# A nanobody against the iron transporter FeoA

The binder covers a surface of the bacterial iron transporter FeoA made of several strands, their adjoining loops and one helix. Valines and glutamates lie close together on the strands, so nonpolar and charged groups share the same face.

The target sequence: MNTIDLTKLEEGESGVVVEIHGGHGLIRRLESLGIRVGKKVTKVSSQLMRGPVTVRVGNSHVAIGFGMAKKIFVEIKK

The starting nanobody, 122 residues long: QVQLQESGGGLVQPGGSLRLSCAASGFTFKIVRSSWVRQAPGEGREWVSSIREDDGSTYYADSVKGRFTIARDNVKNTLYLLMDSLKSDDTAVYYCAKFVWDDSRGEPILYWGQGTQVTVSS

Here is the predicted structure of the unmutated complex.
């Protein structure tokens, strides 16, 4: 029920990737960063501007451009 | 034990149709989302279609809109993917994926089936 795109995660909130709305190029790029369907991601810190979205994926911090982040959908508990 | 078993894959000519099935059993927690995800040779896993279990809403990747239909039969606990107008780019292993809510964890748990091969070639 609570499915949001990655730009809508709140600081410290985690979600599990359920859908990536894009073609093979986007999927390959995100997988190289450790992001794929089923992966848990955590918002590292809140940015008030519409800049890159920084998430923790496993033990890594990954910055994802705003446009790409809007195509990554996660399931959260709310 | 939780099991997801896909079936219905095969070899088909371009323009052909197939119906994939995914039989689910052994789930004790509520399934919140059912999806089809495919993996072509040398590529990552590409989301194809989803159905939300709470309201029945369906969603499709742009690459399959108008050609594929996701459906479910709650009596048989079976998820379907009806594929029409198949093209060579649809060649992939198709996986059934189910997201299950575990209240104790506060996050969904993802279960995958073993996959069924779809090959579109003349």
């Amino acid at each position: 029920m609570n499915t949001i795109d990655l730009t809508k995660l709140e600081e410290g909130e985690s979600g599990v990737v359920v859908e990536i709305h894009g073609g093979h190029g986007l999927i390959r790029r995100l997988e190289s960063l450790g992001i794929r369907v089923g992966k848990k991601v955590t918002k590292v810190s809140s940015q008030l501007m519409r800049g890159p979205v920084t998430v923790r994926v496993g033990n890594s911090h990954v910055a994802i451009g705003f446009g790409m982040a809007k195509k990554i959908f996660v399931e959260i508990k709310k | 034990q939780v099991q997801l078993q896909e079936s219905g894959g095969g070899l088909v000519q371009p323009g052909g149709s197939l119906r994939l099935s995914c039989a689910a059993s052994g789930f004790t927690f509520k399934i919140v989302r059912s999806s089809w995800v495919r993996q072509a040779p040398g590529e990552g896993r590409e989301w194809v279609s989803s159905i939300r279990e709470d309201d029945g809403s369906t969603y499709y990747a742009d690459s399959v809109k108008g050609r594929f239909t996701i459906a479910r039969d709650n009596v048989k606990n079976t998820l379907y993917l009806l594929m029409d107008s198949l093209k060579s780019d649809d060649t992939a292993v198709y996986y059934c994926a189910k997201f299950v809510w575990d209240d104790s964890r506060g996050e969904p748990i993802l279960y995958w089936g073993q996959g069924t091969q779809v090959t579109v070639s003349s």

Nothing here is measured in a laboratory: structures and outcomes alike are computed predictions. Numbering runs sequentially along each chain and follows no antibody scheme. The nanobody's three variable loops are called CDR1, CDR2 and CDR3. Each candidate is made from, and compared with, the current lead, the best design up to that point.

## 1. Thr58 to Ile

The binder's Thr58, in CDR2, has no steady contact with the target. After its replacement by Ile, the predicted interface is plausibly as stable as before, and the starting design remains the current lead. Ile58 makes no steady contact either, which probably explains why trading a hydroxyl group for hydrocarbon matters so little.

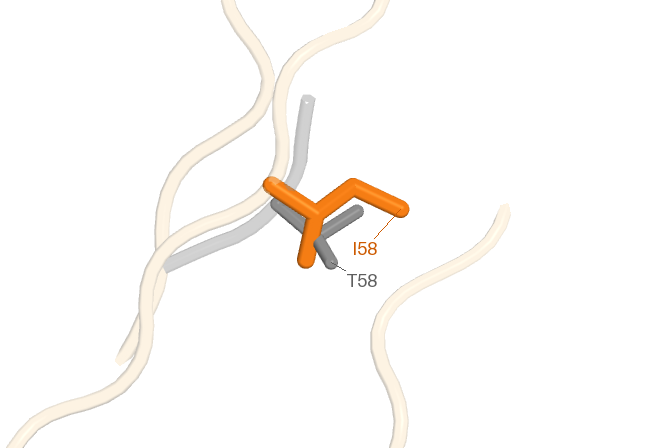
Thr58 to Ile, with the old side chain gray and the new one orange; target residues are blue in close-ups, but none is near enough to draw here. Only one of the repeated predictions is pictured each time, with dashes for its possible hydrogen bonds; only those that persist from model to model count as bonds in the text.

## 2. Phe99 to Ile

Phe99, in CDR3, rests against the target's Val18. With Ile in its place, the candidate is predicted to underperform the current lead, so Phe stays. Ile99 keeps that contact and also reaches the target's Glu75. The contacts alone do not explain the decline, though a branched side chain may fit here less well than a flat ring.

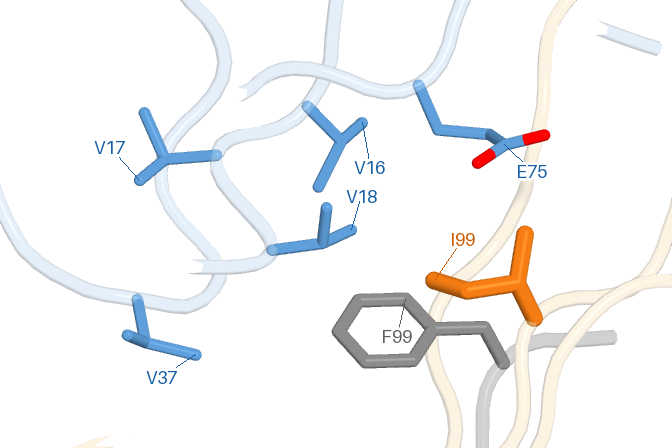
Phe99 to Ile, with target residues Val16, Val17, Val18, Val37 and Glu75.

## 3. Val32 to Phe

Val32, in CDR1, makes no lasting contact with FeoA. When it is replaced by Phe, predicted binding improves, and this candidate becomes the current lead. Phe32 lies against the target's Met1 and Glu75. The larger side chain seems to span a gap that valine cannot, and methionine's flexible, nonpolar chain is a good partner for an aromatic ring.

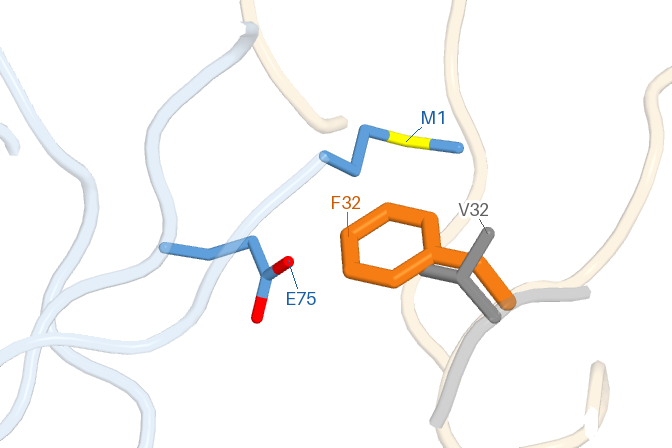
Val32 to Phe, with target residues Met1 and Glu75.

## 4. Glu53 to Trp

Glu53, in CDR2, has no steady partner on the target. Replacing it with Trp lowers predicted affinity sharply, and the candidate is set aside. Trp53 finds no partner either, so direct contacts offer no explanation. The added bulk or lost charge might disturb the loop, where the binder's neighbouring Arg52 does touch FeoA.

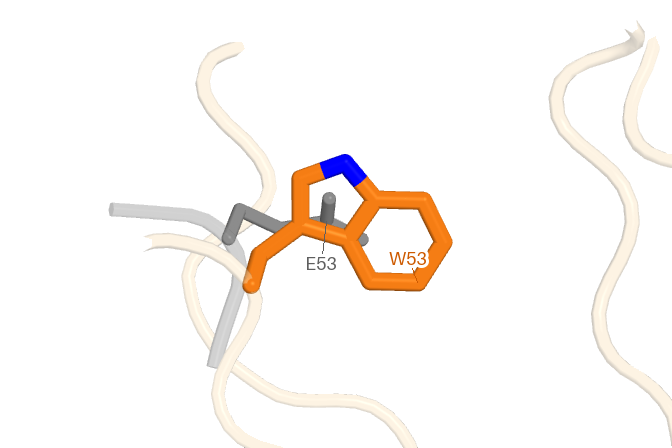
Glu53 to Trp, with no target residue near enough to draw.

## 5. Pro108 to Phe

Pro108, in CDR3, touches the target's Val16 in the current lead. Following its replacement by Phe, the nanobody is predicted to bind more strongly. This candidate, carrying both Phe32 and Phe108, becomes the current lead.

Phe108 keeps Val16 and adds the target's Met1, Glu75 and Ile76. Elsewhere, the binder's Arg52 gains a hydrogen bond to the backbone of Met1, and its Phe99 reaches Val16. The binder's Glu107 loses a salt bridge to the target's Lys40, and its Leu110 leaves the target's Val37. Fuller packing around Met1 and Val16 apparently outweighs those losses.

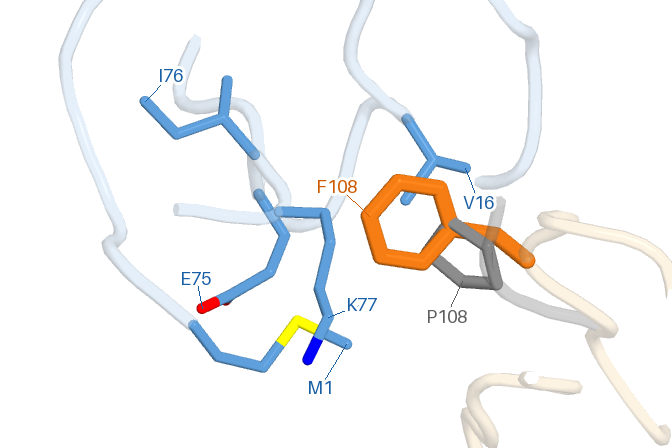
Pro108 to Phe, with target residues Met1, Val16, Glu75, Ile76 and Lys77.

## 6. Arg33 to Met

Arg33, in CDR1, forms salt bridges with the target's Glu19 and Glu75, hydrogen-bonds to its Thr3 and lies against its Val18. There is reason to expect that Met here makes binding much weaker, so Arg stays. The candidate cannot be placed reliably on the target. Methionine is long but uncharged, and probably leaves both glutamates without their partner.

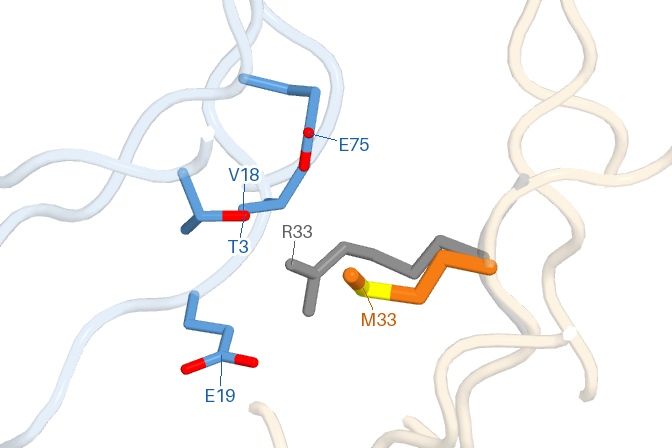
Arg33 to Met, overlaid on the earlier design's pose, with target residues Thr3, Val18, Glu19 and Glu75.

## 7. Phe108 to Glu

The binder's Phe108 covers the target's Met1, Val16, Glu75 and Ile76. After its replacement by Glu, the modelled interface is plausibly far less stable, and Phe is kept. No dependable arrangement of the complex emerges. A carboxylate would be costly to bury against nonpolar side chains, and Glu75 may also repel it.

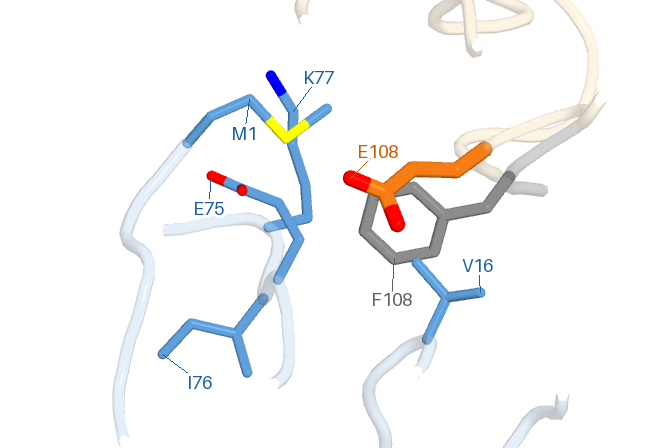
Phe108 to Glu, overlaid on the earlier design's pose, with target residues Met1, Val16, Glu75, Ile76 and Lys77.

## 8. Phe99 to Ile, alongside Phe32 and Phe108

The binder's Phe99 now touches both Val16 and Val18 of the target. With Ile in place, the candidate is predicted to fall far short of the current lead and is dropped. Ile99 reaches only Val18, and the binder's Phe32 loses contact with the target's Glu75. The penalty exceeds that in candidate 2, perhaps because the ring at position 99 now supports a larger cluster of packed side chains.

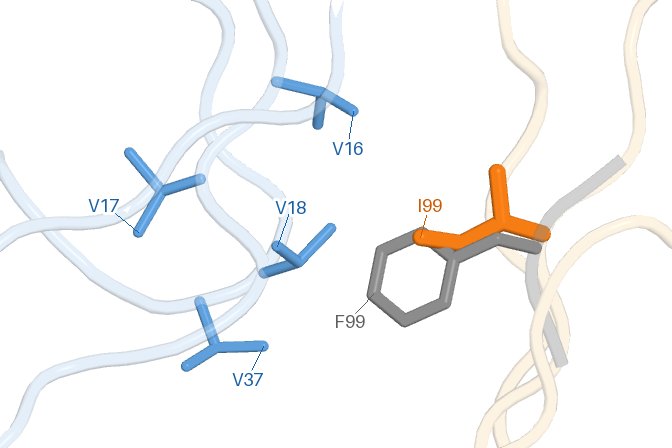
Phe99 to Ile, with target residues Val16, Val17, Val18 and Val37.

## 9. Ser50 to Met

Ser50, in CDR2, hydrogen-bonds to the target's Glu19. When it is replaced by Met, computed binding worsens greatly, so Ser stays. The binder's position on FeoA becomes uncertain. Methionine cannot donate the hydrogen bond, and it probably crowds a space suited to a small polar group.

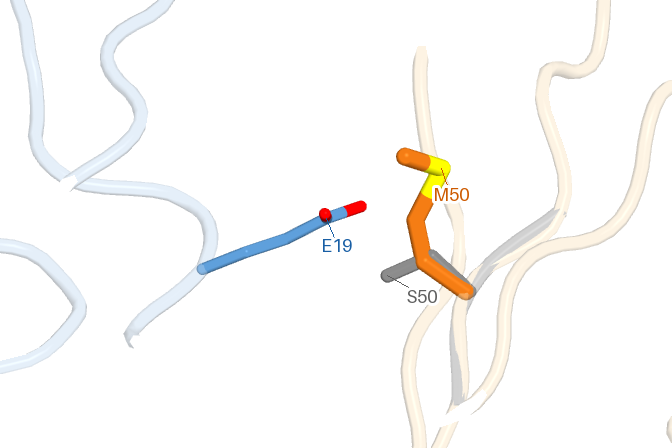
Ser50 to Met, overlaid on the earlier design's pose, with target residue Glu19.

## 10. Trp101 to Tyr

Trp101, in CDR3, leans on the target's Met1 and Lys77. Replacing it with Tyr leaves predicted affinity about unchanged, and the current lead keeps Trp. Tyr101 holds both contacts, suggesting that either aromatic side chain can serve. The binder's Asp103 gains a salt bridge to Lys77, with no evident net benefit.

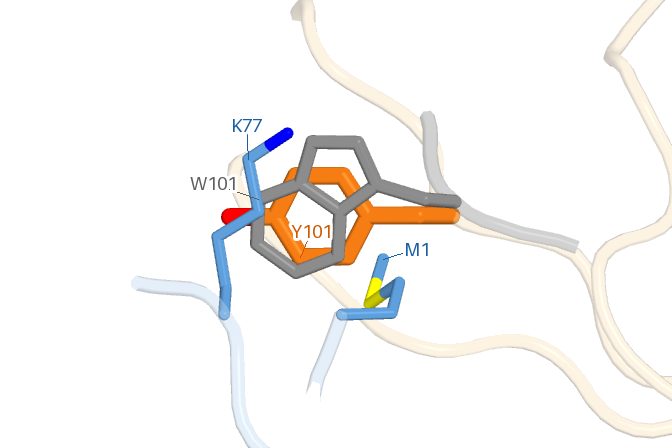
Trp101 to Tyr, with target residues Met1 and Lys77.

## 11. Phe108 to Ile

This candidate puts Ile in place of the CDR3 ring that meets the target's Met1, Val16, Glu75 and Ile76. Following the replacement, the nanobody is predicted to bind about as strongly as before, and the current lead stands.

Ile108 retains all those partners except Ile76. The binder's Leu110 regains the target's Val37, while its Phe99 loses Val16. A sufficiently large nonpolar side chain thus seems adequate at position 108, even without a ring.

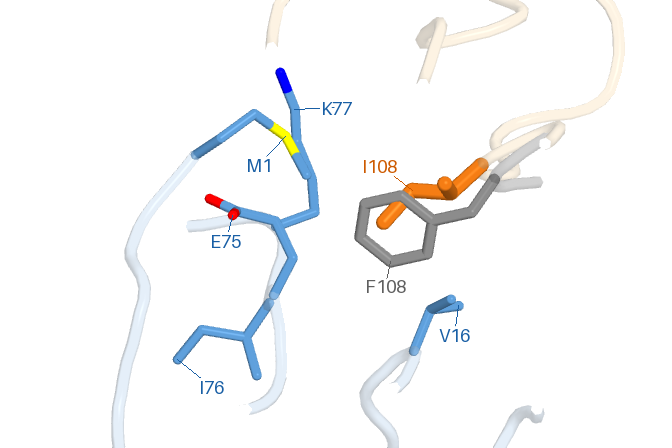
Phe108 to Ile, with target residues Met1, Val16, Glu75, Ile76 and Lys77.

## 12. Tyr59 to Trp

Tyr59, in CDR2, only grazes the target's Glu19. Its replacement by Trp is expected to make binding much weaker and is not kept. Trp59 has no steady target contact. Losing so slight a touch hardly explains the result; the larger ring may instead disturb nearby binder residues.

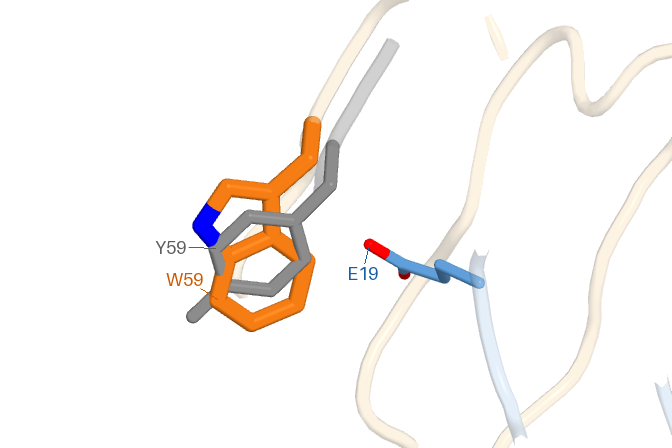
Tyr59 to Trp, with target residue Glu19.

## 13. Phe32 to Ile

Phe32, in CDR1, sits against the target's Met1 and Glu75. After its replacement by Ile, the predicted interface is plausibly less stable, so Phe remains. Ile32 touches the same residues, which suggests that the difference lies in the quality of the fit. A broad ring may cover them better than a branched chain.

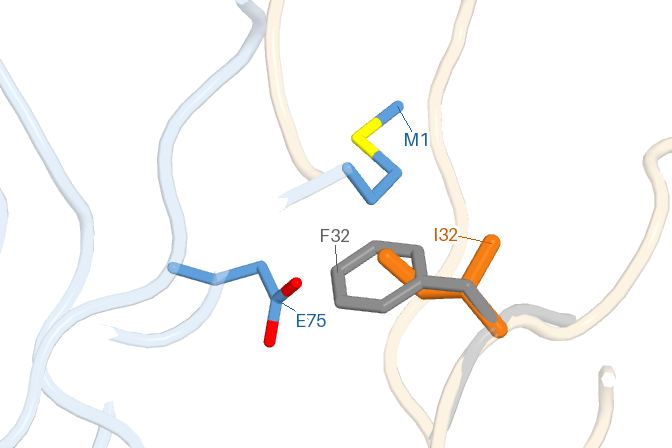
Phe32 to Ile, with target residues Met1 and Glu75.

## 14. Arg33 to Ile

The binder's Arg33 pairs with the target's Glu19 and Glu75 while also contacting its Thr3 and Val18. With Ile in place, the candidate is predicted to underperform the current lead by a wide margin and is discarded. As with Met, no reliable bound arrangement is found. That both nonpolar replacements fare so poorly points to arginine's charge and hydrogen bonding as the likely requirement.

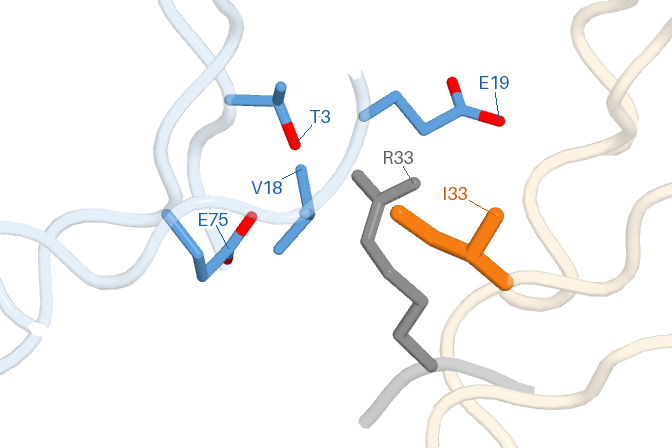
Arg33 to Ile, with target residues Thr3, Val18, Glu19 and Glu75.

## 15. Phe32 to Arg

Here Arg replaces the CDR1 ring that rests on the target's Met1 and Glu75. Predicted binding worsens greatly, and the current lead is unchanged. Arg32 only brushes Met1 and forms no salt bridge with Glu75, while the binder's Trp101 and Phe108 both lose Met1. A charged group seems to disrupt the nonpolar cluster around that methionine, despite the opposite charge nearby.

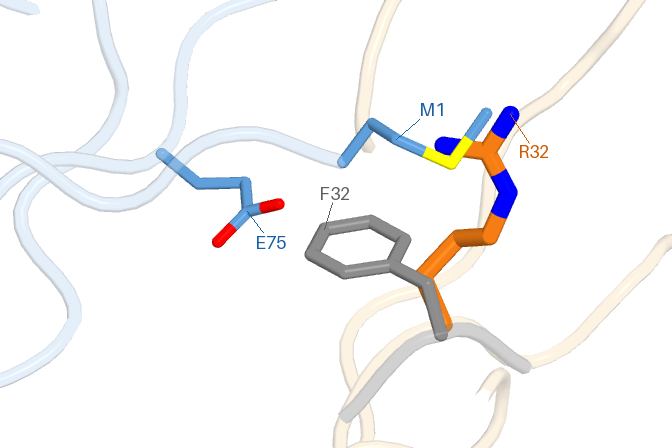
Phe32 to Arg, with target residues Met1 and Glu75.

## 16. Asp103 to Ser

Asp103, in CDR3, makes only glancing contact with the target's Lys77. Replacing it with Ser lowers predicted affinity steeply, so Asp stays. The candidate has no well-defined placement on the target. The faint original contact does not account for this, although aspartate may help shape CDR3 or attract Lys77 from a distance.

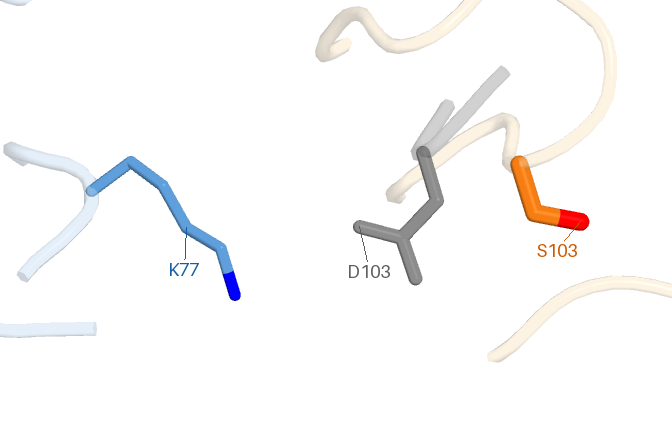
Asp103 to Ser, overlaid on the earlier design's pose, with target residue Lys77.

## 17. Phe108 to Val

The binder's Phe108 spans the target's Met1, Val16, Glu75 and Ile76. Following its replacement by Val, the nanobody is predicted to bind far more weakly, and Phe is retained. Val108 touches only Val16, as proline does just before candidate 5. Valine is just one carbon smaller than the tolerated isoleucine, but it appears too short to reach Met1 and Glu75.

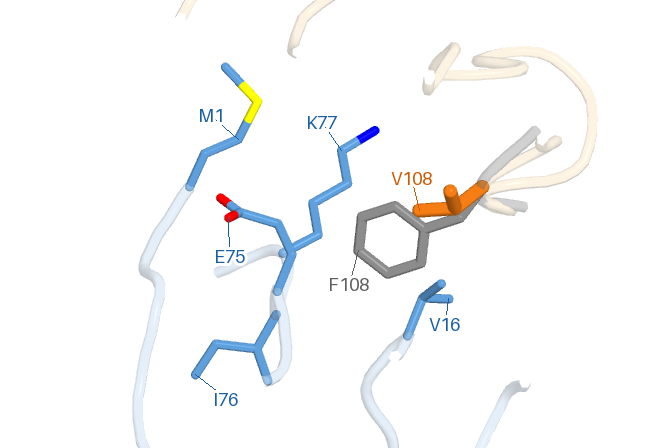
Phe108 to Val, with target residues Met1, Val16, Glu75, Ile76 and Lys77.

## What FeoA asks of a binder

The best design overall is candidate 5, which carries Val32 to Phe and Pro108 to Phe. It is predicted to bind far better than the starting nanobody, and its interface is modelled with confidence.

The final sequence: QVQLQESGGGLVQPGGSLRLSCAASGFTFKIFRSSWVRQAPGEGREWVSSIREDDGSTYYADSVKGRFTIARDNVKNTLYLLMDSLKSDDTAVYYCAKFVWDDSRGEFILYWGQGTQVTVSS

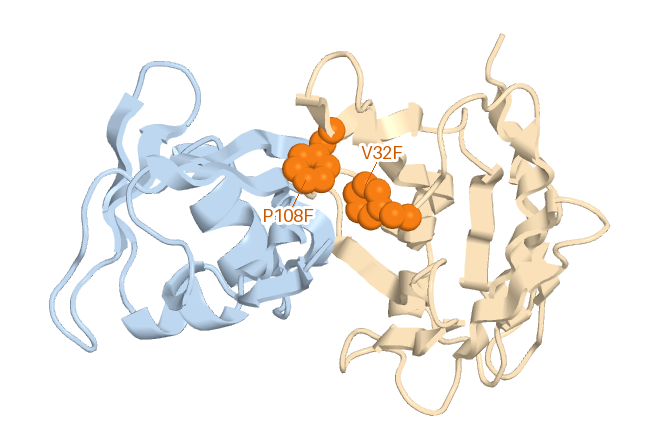
The final complex, with the target pale blue, the binder pale orange and the replaced side chains, Phe32 and Phe108, as orange spheres.

The predictions favor large nonpolar side chains over the target's Met1, Val16 and Val18. At binder positions 32 and 99, Phe does better than Ile. Position 108 appears to need nonpolar reach, supplied by Phe or Ile, and position 101 accepts Trp or Tyr.

Beside this cluster, they favor polar partners for the target's glutamates: the binder's Arg33 for Glu19 and Glu75, and its small Ser50 for Glu19. The binder's framework residues Glu43, Arg45 and Glu46 meet the target's helix, and its Trp47, Arg52 and Trp112 add further contacts, but no candidate tests these.

The predictions disfavor Arg at binder position 32, Glu or a short side chain at 108, and nonpolar replacements at 33 and 50. They also favor keeping the binder's Glu53, Tyr59 and Asp103, where the replacements tried are costly even though these residues have little or no contact with FeoA.